# A nanobody against a bacterial DUF4304 protein

A tryptophan on one of the target's strands, with a tyrosine and an arginine nearby, was the landmark of this site. The target was a bacterial DUF4304 domain-containing protein, and the binder a 118-residue nanobody. Every structure was computed, and every effect on binding was judged from a model's rating of the interface, not measured.

Target sequence: MSAKGRELIDSALVPTHVKRPPKKPRFNYIVGFETRWHGGFFYFVAKYASPGPHASSPFFAQPFARFAYQGDGRFRLAYMRHTGQWWEIRSGIDMNEALEIVRQGGLFSP

Starting nanobody: EVQLVESGGGLVQPGGSLRLSCTASGMIGNIIEMGWYRQAPGNQRELAATIVLGRFEIYADSVKGRFTISRDKNTVYLQMNSLKPEDTAVYYCHLVERLAPLVYPDYWGQGTQVTVSS

Backbone model:
């Protein structure tokens, strides 16, 4: 899982989403990605820069995709809603299907 | 400013069907959620069905197998079959857009009444 997650980050997520920093940043922007294991879940996590003068830290991390193993090589895939709630969008899919959904982006809009 | 216009509510007998529609207009960014919530008298507003990323349908357990959500461009439809008195509620169209990283405004329609009564 971690090796395939790193492979997706390096081959697709970084090239797609990590751009030159804005010259006059008004909003948070993506600076990188990482993976995490926590509580039986595997996460993709976006790292953001916080350009505002009142930011408590220059960077913060936001998990945006969550994988839960179901057995037999199958996974549940959830995305992070704008409310902070995880919503499961697929279950019973193999690892390659799940990784491809994350690759395709959309709600996983770092 | 996104505007949502709903239609298709009404009075129907138990076992009947209704089809709701909602059209989004205005300056719309990247739509990430578009669907329907409902609120019965004395209850909190709850999800009925929504489409996420334009492709993943999510249904409340109480409506699975009876309701079908679909989307054509900026219009979302809810086909409601085998209606029960428990489905009586005001149904609200809901849309979430992404304007920028971590900036997700959402919008609600005015609501359309669905009444299931003999």
């Amino acid at each position: 899982m971690s090796a395939k997650g790193r492979e997706l980050i390096d081959s697709a997520l970084v090239p797609t989403h990590v751009k030159r920093p804005p010259k006059k940043p008004r909003f948070n922007y993506i600076v990188g990605f990482e993976t995490r294991w926590h509580g039986g879940f595997f996460y993709f996590v976006a790292k953001y820069a916080s350009p505002g003068p009142h930011a408590s830290s220059p960077f913060f991390a936001q998990p945006f995709a969550r994988f839960a193993y179901q057995g037999d090589g199958r996974f549940r895939l959830a995305y992070m809603r704008h409310t902070g709630q995880w919503w499961e969008i697929r279950s019973g899919i193999d690892m390659n299907e799940a990784l491809e959904i994350v690759r395709q982006g959309g709600l996983f809009s770092p | 400013e996104v505007q949502l216009v709903e239609s298709g509510g009404g009075l129907v007998q138990p076992g009947g069907s209704l089809r709701l529609s909602c059209t989004a207009s205005g300056m719309i960014g990247n739509i990430i959620e578009m669907g329907w919530y409902r609120q019965a008298p004395g209850n909190q507003r709850e999800l009925a069905a929504t489409i996420v990323l334009g492709r993943f349908e999510i249904y409340a357990d109480s409506v699975k197998g009876r309701f079908t959500i679909s989307r054509d461009k900026n219009t979302v439809y809810l086909q409601m079959n085998s209606l029960k008195p428990e489905d009586t509620a005001v149904y609200y169209c809901h849309l979430v857009e992404r304007l920028a990283p971590l900036v997700y405004p959402d919008y609600w329609g005015q609501g359309t009444q669905v009444t299931v009564s003999s």

Numbering runs sequentially along each chain, without an antibody scheme. The nanobody's CDR2 and framework residue L47 lay against that tryptophan, target W87, while CDR1 met target Y79 and R81. CDR3 reached target F27, Y48, F60 and H82. Each round mutated the best nanobody so far, the parent sequence.

## CDR1 and its neighbours

Round 1 combined E33Y and L53H. E33 had a salt bridge to target R81, a hydrogen bond to Y79 and contact with W87, while L53 rested on target G106, L107 and F108. The variant was predicted to bind far worse, and no reliable pose emerged. Losing the charge opposite R81 was a plausible cause, though either mutation could have contributed.

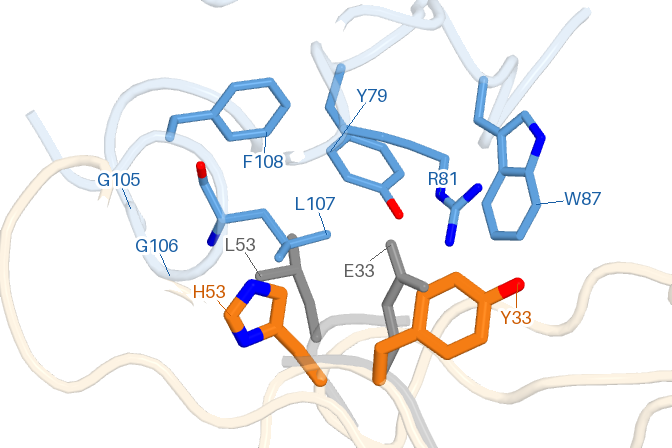
E33Y and L53H overlaid on the parent's pose near target Y79, R81, W87 and L107, with old side chains gray, new ones orange and target residues blue. In every panel, a dashed line is a polar contact in that particular model; the description keeps to bonds found in a majority of the models.

Round 2 shortened the same glutamate with E33D and added L102I, at a CDR3 leucine touching target Y48 and F60. The pair underperformed in silico. I102 kept both partners and D33 kept its polar bonds, but D33 no longer reached W87. Binder V52 also left W87, and A100 and V103 left target F27, suggesting a looser fit despite the conserved charge.

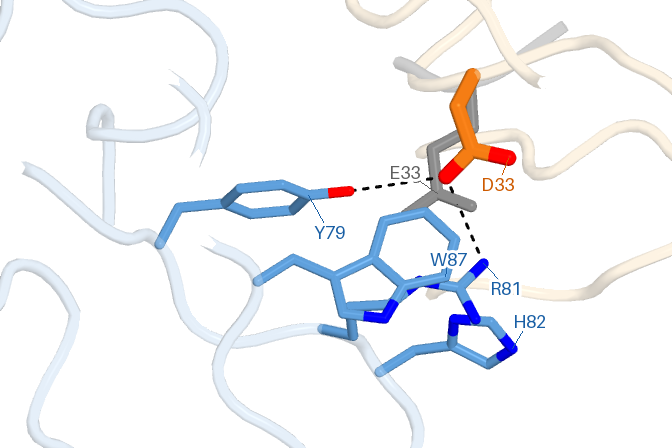
E33D beside target Y79, R81, H82 and W87.

In round 3, I32A trimmed a residue with no persistent target contact, and R55K replaced a hydrogen-bond donor to target Q104. The predicted effect was neutral, so the parent sequence stayed. Lysine, also a long cationic donor, kept that bond, and binder R98 gained one to the backbone of target S109.

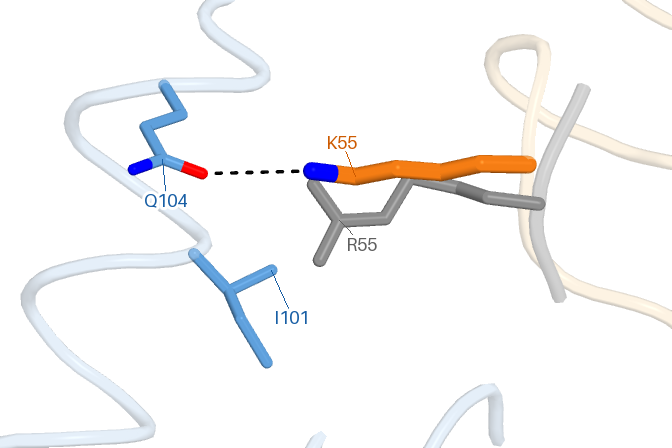
R55K with target I101 and Q104.

## Across CDR2 and CDR3

Round 4 brought L53N, F56G and Y104D. L53 had covered target G106 to F108, F56 had lain on target I89, R90 and I101, and Y104 on target H82. The result was far inferior by the score, with no dependable pose. Stripping three large side chains probably removed too much packing surface.

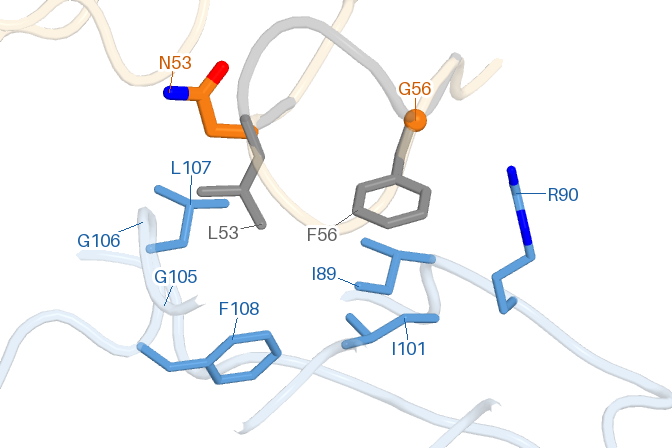
F56G and L53N on the parent's pose, near target I89, R90, I101 and L107.

Round 5 tried I32E, V96E and R98N. I32 had no steady partner, V96 touched target H82, and R98 hydrogen-bonded to the backbone of target P110. Predicted binding was much worse, and the model could not place the nanobody with confidence. The added negative charge or the loss of arginine's reach may have been responsible.

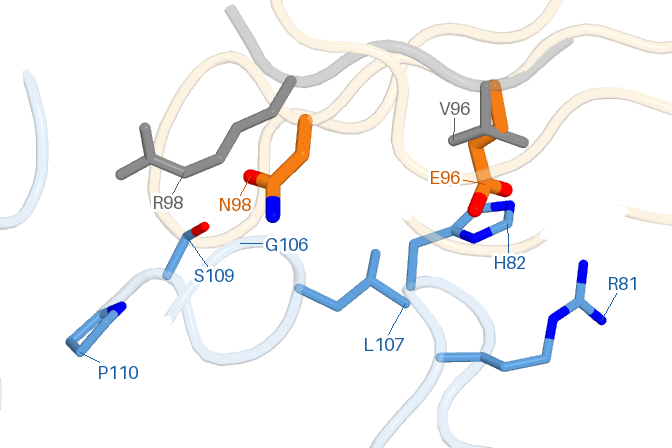
V96E and R98N on the parent's pose, near target R81, H82, S109 and P110.

E33F, T50V and V96L made up round 6, altering the partners of target R81, W87 and H82, respectively. The predicted effect was strongly negative, again without a settled pose. Phenylalanine could supply neither of glutamate's polar bonds, although the other mutations were not tested apart from it.

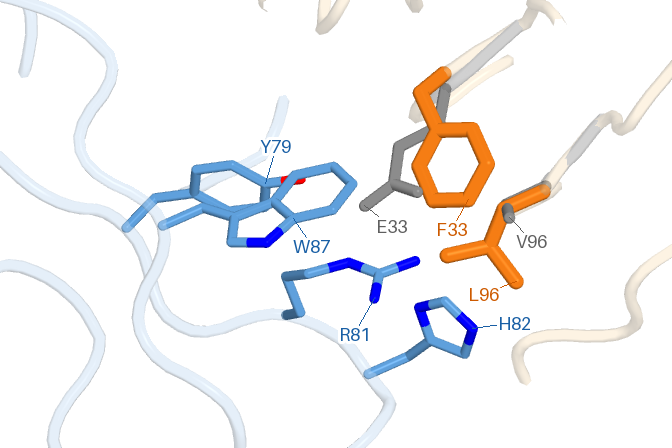
E33F and V96L on the parent's pose, beside target Y79, R81, H82 and W87.

Round 7 paired V52L, amid target Y79, W87 and L107, with V103R, at a valine touching target F27. This variant outperformed the parent sequence in silico and replaced it. L52 kept the same neighbours, while R103 found no stable partner. Binder F56 lost target I101, I58 lost W87, and A100 lost F27. Leucine may have filled its hydrophobic niche better, but the contacts alone did not explain the gain.

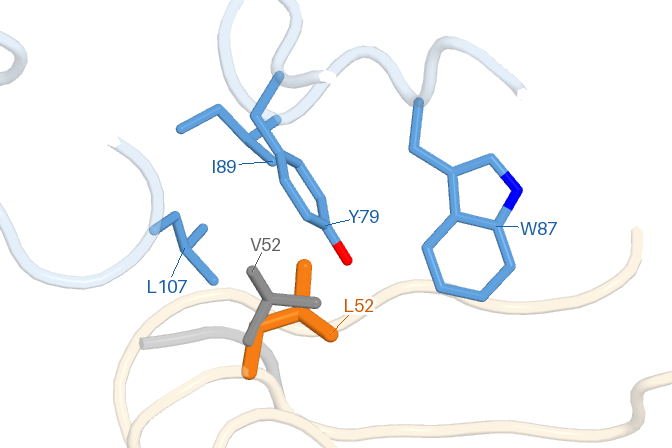
V52L among target Y79, W87, I89 and L107.

Round 8 introduced L53R, E57T and P101I. L53 now lay on target G106 and L107, E57 had no lasting contact, and P101 only grazed target Y48 and P110. The variant was predicted to bind better, and all three mutations were carried forward. Binder I101 packed against target I30 and Y48, R53 kept leucine's partners, and T57 remained free. Framework Y37 gained a hydrogen bond to target R81 and I58 regained W87, while R55 lost target Q104. Fuller hydrophobic packing at position 101 was a reasonable explanation, though not an isolated one.

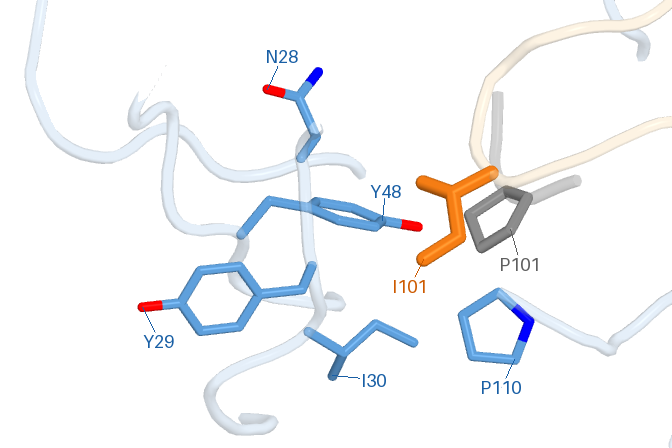
P101I near target N28, I30, Y48 and P110.

## The patches around target W87 and Y48

Round 9 made L52E, against target Y79, W87 and L107, and I101V, against target I30 and Y48. It underperformed badly in silico and gave no trustworthy pose. Burying a carboxylate among those nonpolar surfaces would probably be costly.

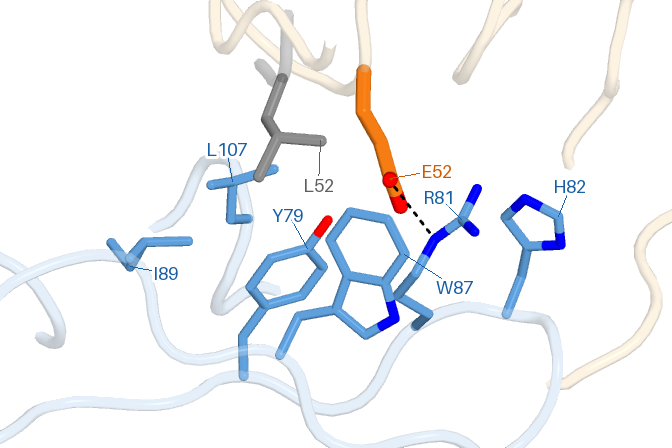
L52E among target Y79, R81, W87 and L107.

In round 10, E33W replaced the salt-bridge partner of target R81, and I101H the isoleucine on target I30 and Y48. The pair was far inferior by the score, its pose uncertain. Both a charge pair and an aliphatic contact residue had been traded for rings, and either might have fitted poorly.

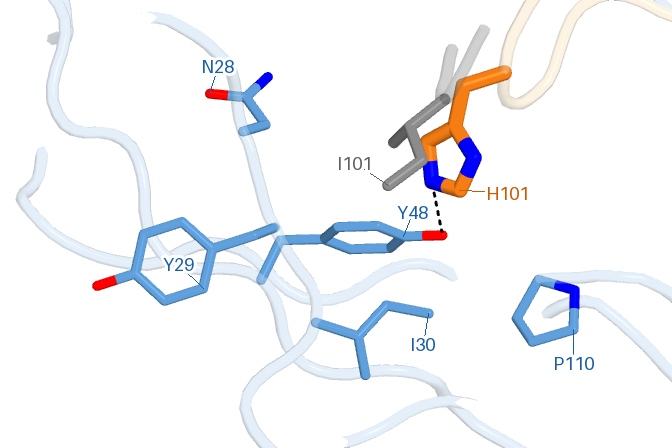
I101H near target N28, I30, Y48 and P110.

Round 11 tested F56L and I101L. F56 was then touching target I89, R90, I101 and L107, while the binder's own I101 sat on I30 and Y48. The predicted effect was large and negative. L101 kept its partners and added target Y29, but L56 held only I89. That pointed toward the lost aromatic ring, without clearing I101L.

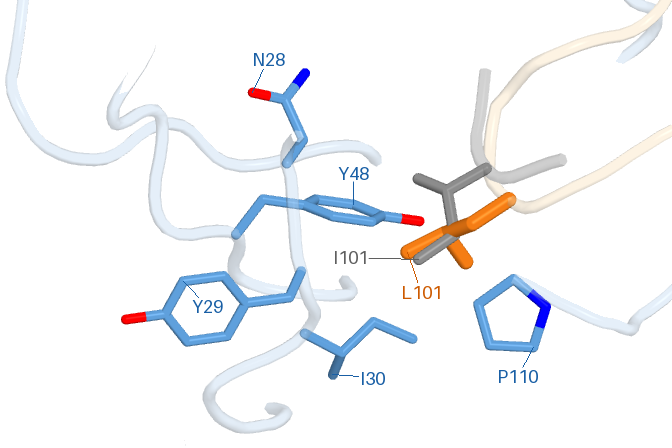
I101L with target Y29, I30 and Y48.

Round 12 shrank two side chains, with T50S on target W87 and I101V on target I30 and Y48. Predicted binding was essentially unchanged, and neither mutation was kept. S50 still touched W87, V101 retained only Y48, and binder Y104 gained a hydrogen bond to the backbone of target S109. Valine's tolerance here made L52E the likelier cause of the drop in round 9.

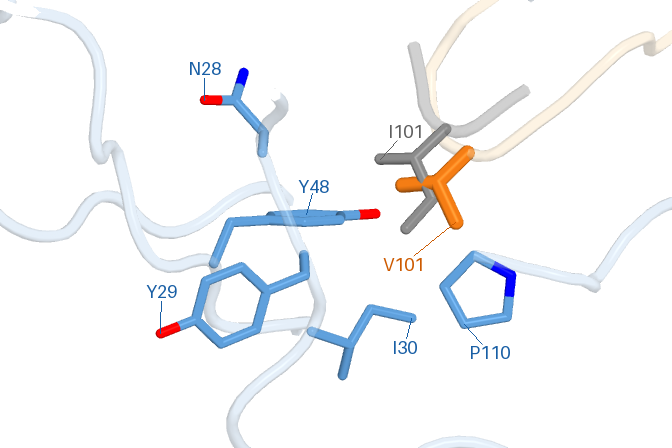
I101V beside target I30, Y48 and P110.

Round 13 combined L52W, in the niche formed by target Y79, W87 and L107, with F56N, at the ring covering target I89 and R90. The variant was predicted to bind much worse and could not be positioned reliably. Tryptophan may have crowded the niche, while asparagine offered little surface to replace the ring.

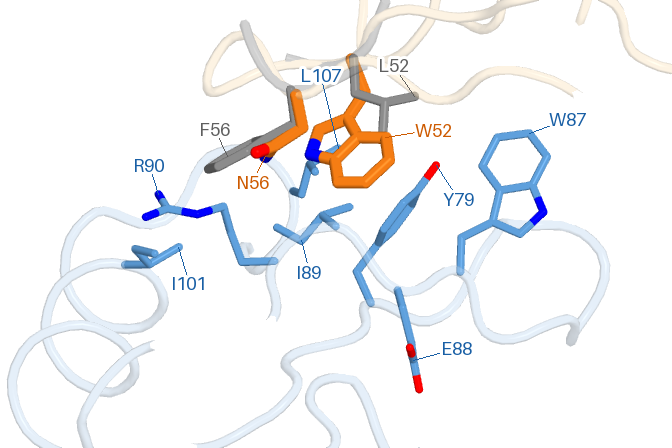
L52W and F56N on the parent's pose, near target Y79, W87, I89, R90 and L107.

## The rim, from target H82 to R90

Round 14 applied E33M, F56E and Y104H to the residues facing target R81, I89 and H82, respectively. It heavily underperformed in silico, with no convincing pose. Methionine had roughly glutamate's length but no charge, and position 56 again lost its ring, so there were several possible causes.

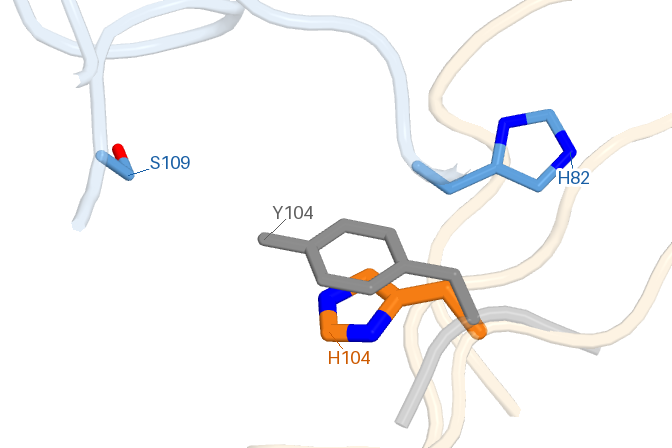
Y104H on the parent's pose, with target H82 and S109.

Round 15 changed adjacent CDR3 residues, with I101N on target I30 and Y48 and L102M on target F60. The predicted effect was negative. N101 merely brushed target F27, and M102 lay on Y48 instead of F60. A polar amide seemed a poor match for the patch isoleucine had covered.

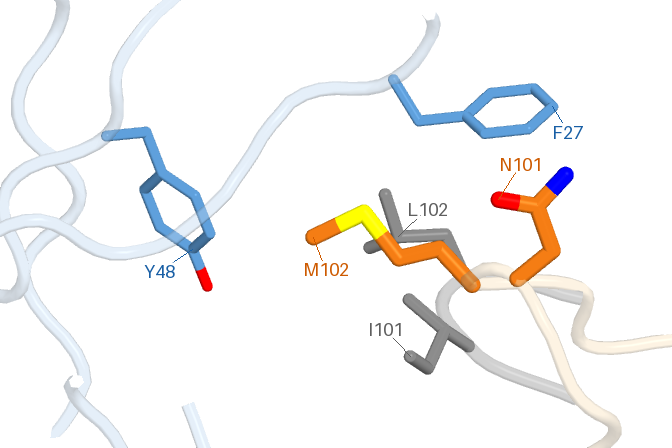
I101N and L102M near target F27 and Y48, with the parent overlaid on the new pose.

In round 16, L52I altered the side chain against target Y79, W87 and L107, and Y104N replaced the ring on target H82. The variant proved far inferior by the score and lacked a clear pose. Since valine, also β-branched, had been accommodated at 52, I suspected the loss of tyrosine more.

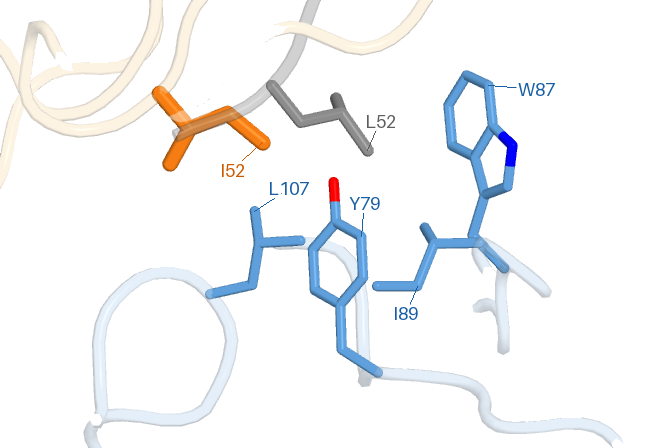
L52I among target Y79, W87, I89 and L107.

Round 17 joined E33Q, opposite target Y79 and R81, with I101L, on target I30 and Y48. Binding was predicted to be far worse, and the pose was unresolved. Glutamine preserved shape but not charge, and I101L had allowed a pose in round 11, which suggested that the salt bridge mattered. Still, both variants containing I101L had fared very poorly.

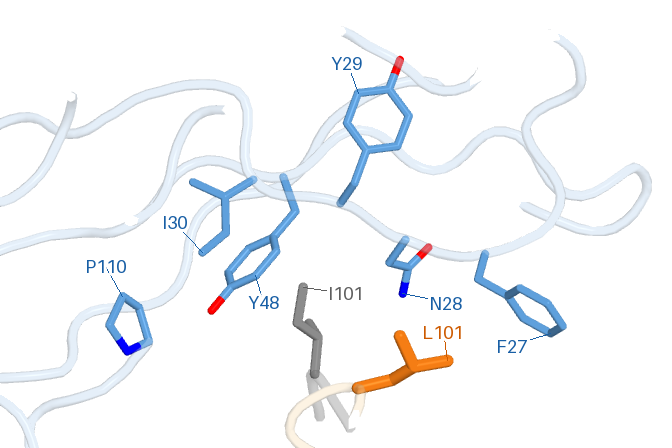
I101L on the parent's pose, near target F27, I30, Y48 and P110.

Round 18 comprised R53H, V96Q and L102Q, at residues touching target G106 and L107, H82, and F60, respectively. It underperformed in silico. H53 and Q96 kept those contacts, while Q102 exchanged F60 for a hydrogen bond to target N28. Binder R55 and D106 gained hydrogen bonds to target Q104 and H82, and I58 moved from W87 to I89. The new bonds apparently did not repay the lost packing.

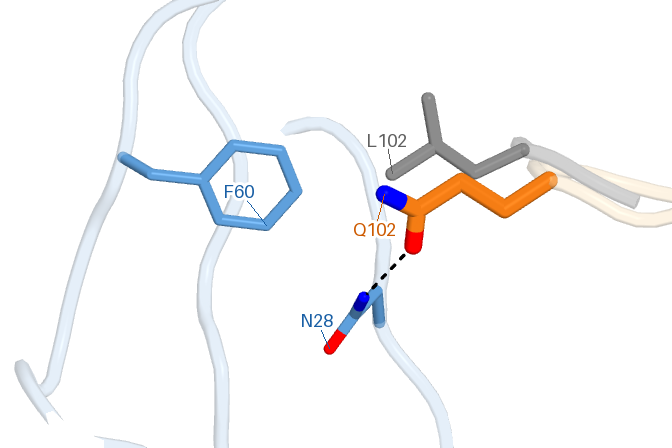
L102Q with target N28 and F60.

Round 19 paired F56Y, on target I89, R90, I101 and L107, with P105A, at a proline without a steady contact. The variant was superior by the score and became the parent sequence. Y56 kept all those partners except I101, A105 stayed off the target, and binder D106 now packed against and hydrogen-bonded to target H82. Removing proline may have let CDR3 settle there while tyrosine preserved the ring at 56, but the two effects could not be separated.

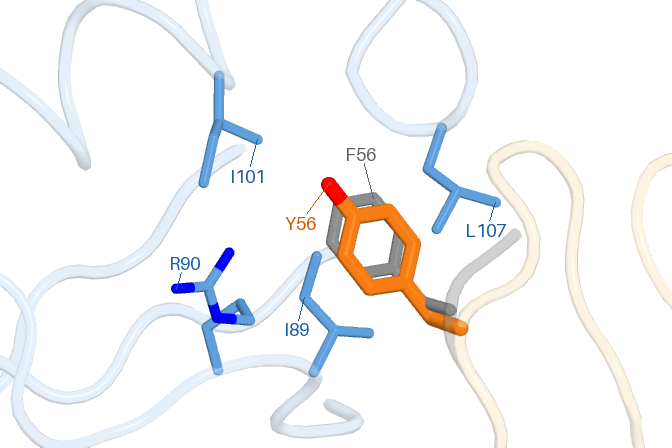
F56Y beside target I89, R90, I101 and L107.

## What this target wants

The round 19 design was the best overall, carrying V52L, L53R, F56Y, E57T, P101I, V103R and P105A. It had a confidently modelled interface and was predicted to bind far better than the starting nanobody.

Final nanobody: EVQLVESGGGLVQPGGSLRLSCTASGMIGNIIEMGWYRQAPGNQRELAATILRGRYTIYADSVKGRFTISRDKNTVYLQMNSLKPEDTAVYYCHLVERLAILRYADYWGQGTQVTVSS

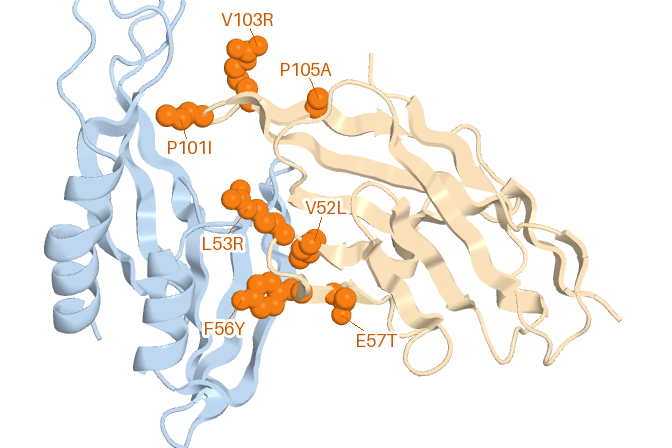
The final complex, with the target pale blue, the binder pale orange and the mutated side chains as orange spheres.

The predictions favored glutamate at binder position 33, bonded to target Y79 and R81, with Y37 also engaging R81. Around target W87 they favored a compact surface of L47, T50, L52 and I58, with an aromatic ring at 56 over target I89, R90 and L107. In CDR3 they favored isoleucine or valine at 101 and leucine at 102 for the target's Y48 patch. Binder V96, Y104 and D106 gathered around target H82, and R98 reached the backbone of P110. Positions 32, 53 and 55 looked more permissive.

The changes to avoid, as far as these combined mutations showed, were removing the charge at 33, putting an acid or a bulky ring at 52, giving up phenylalanine or tyrosine at 56, replacing Y104, and making 101 or 102 polar.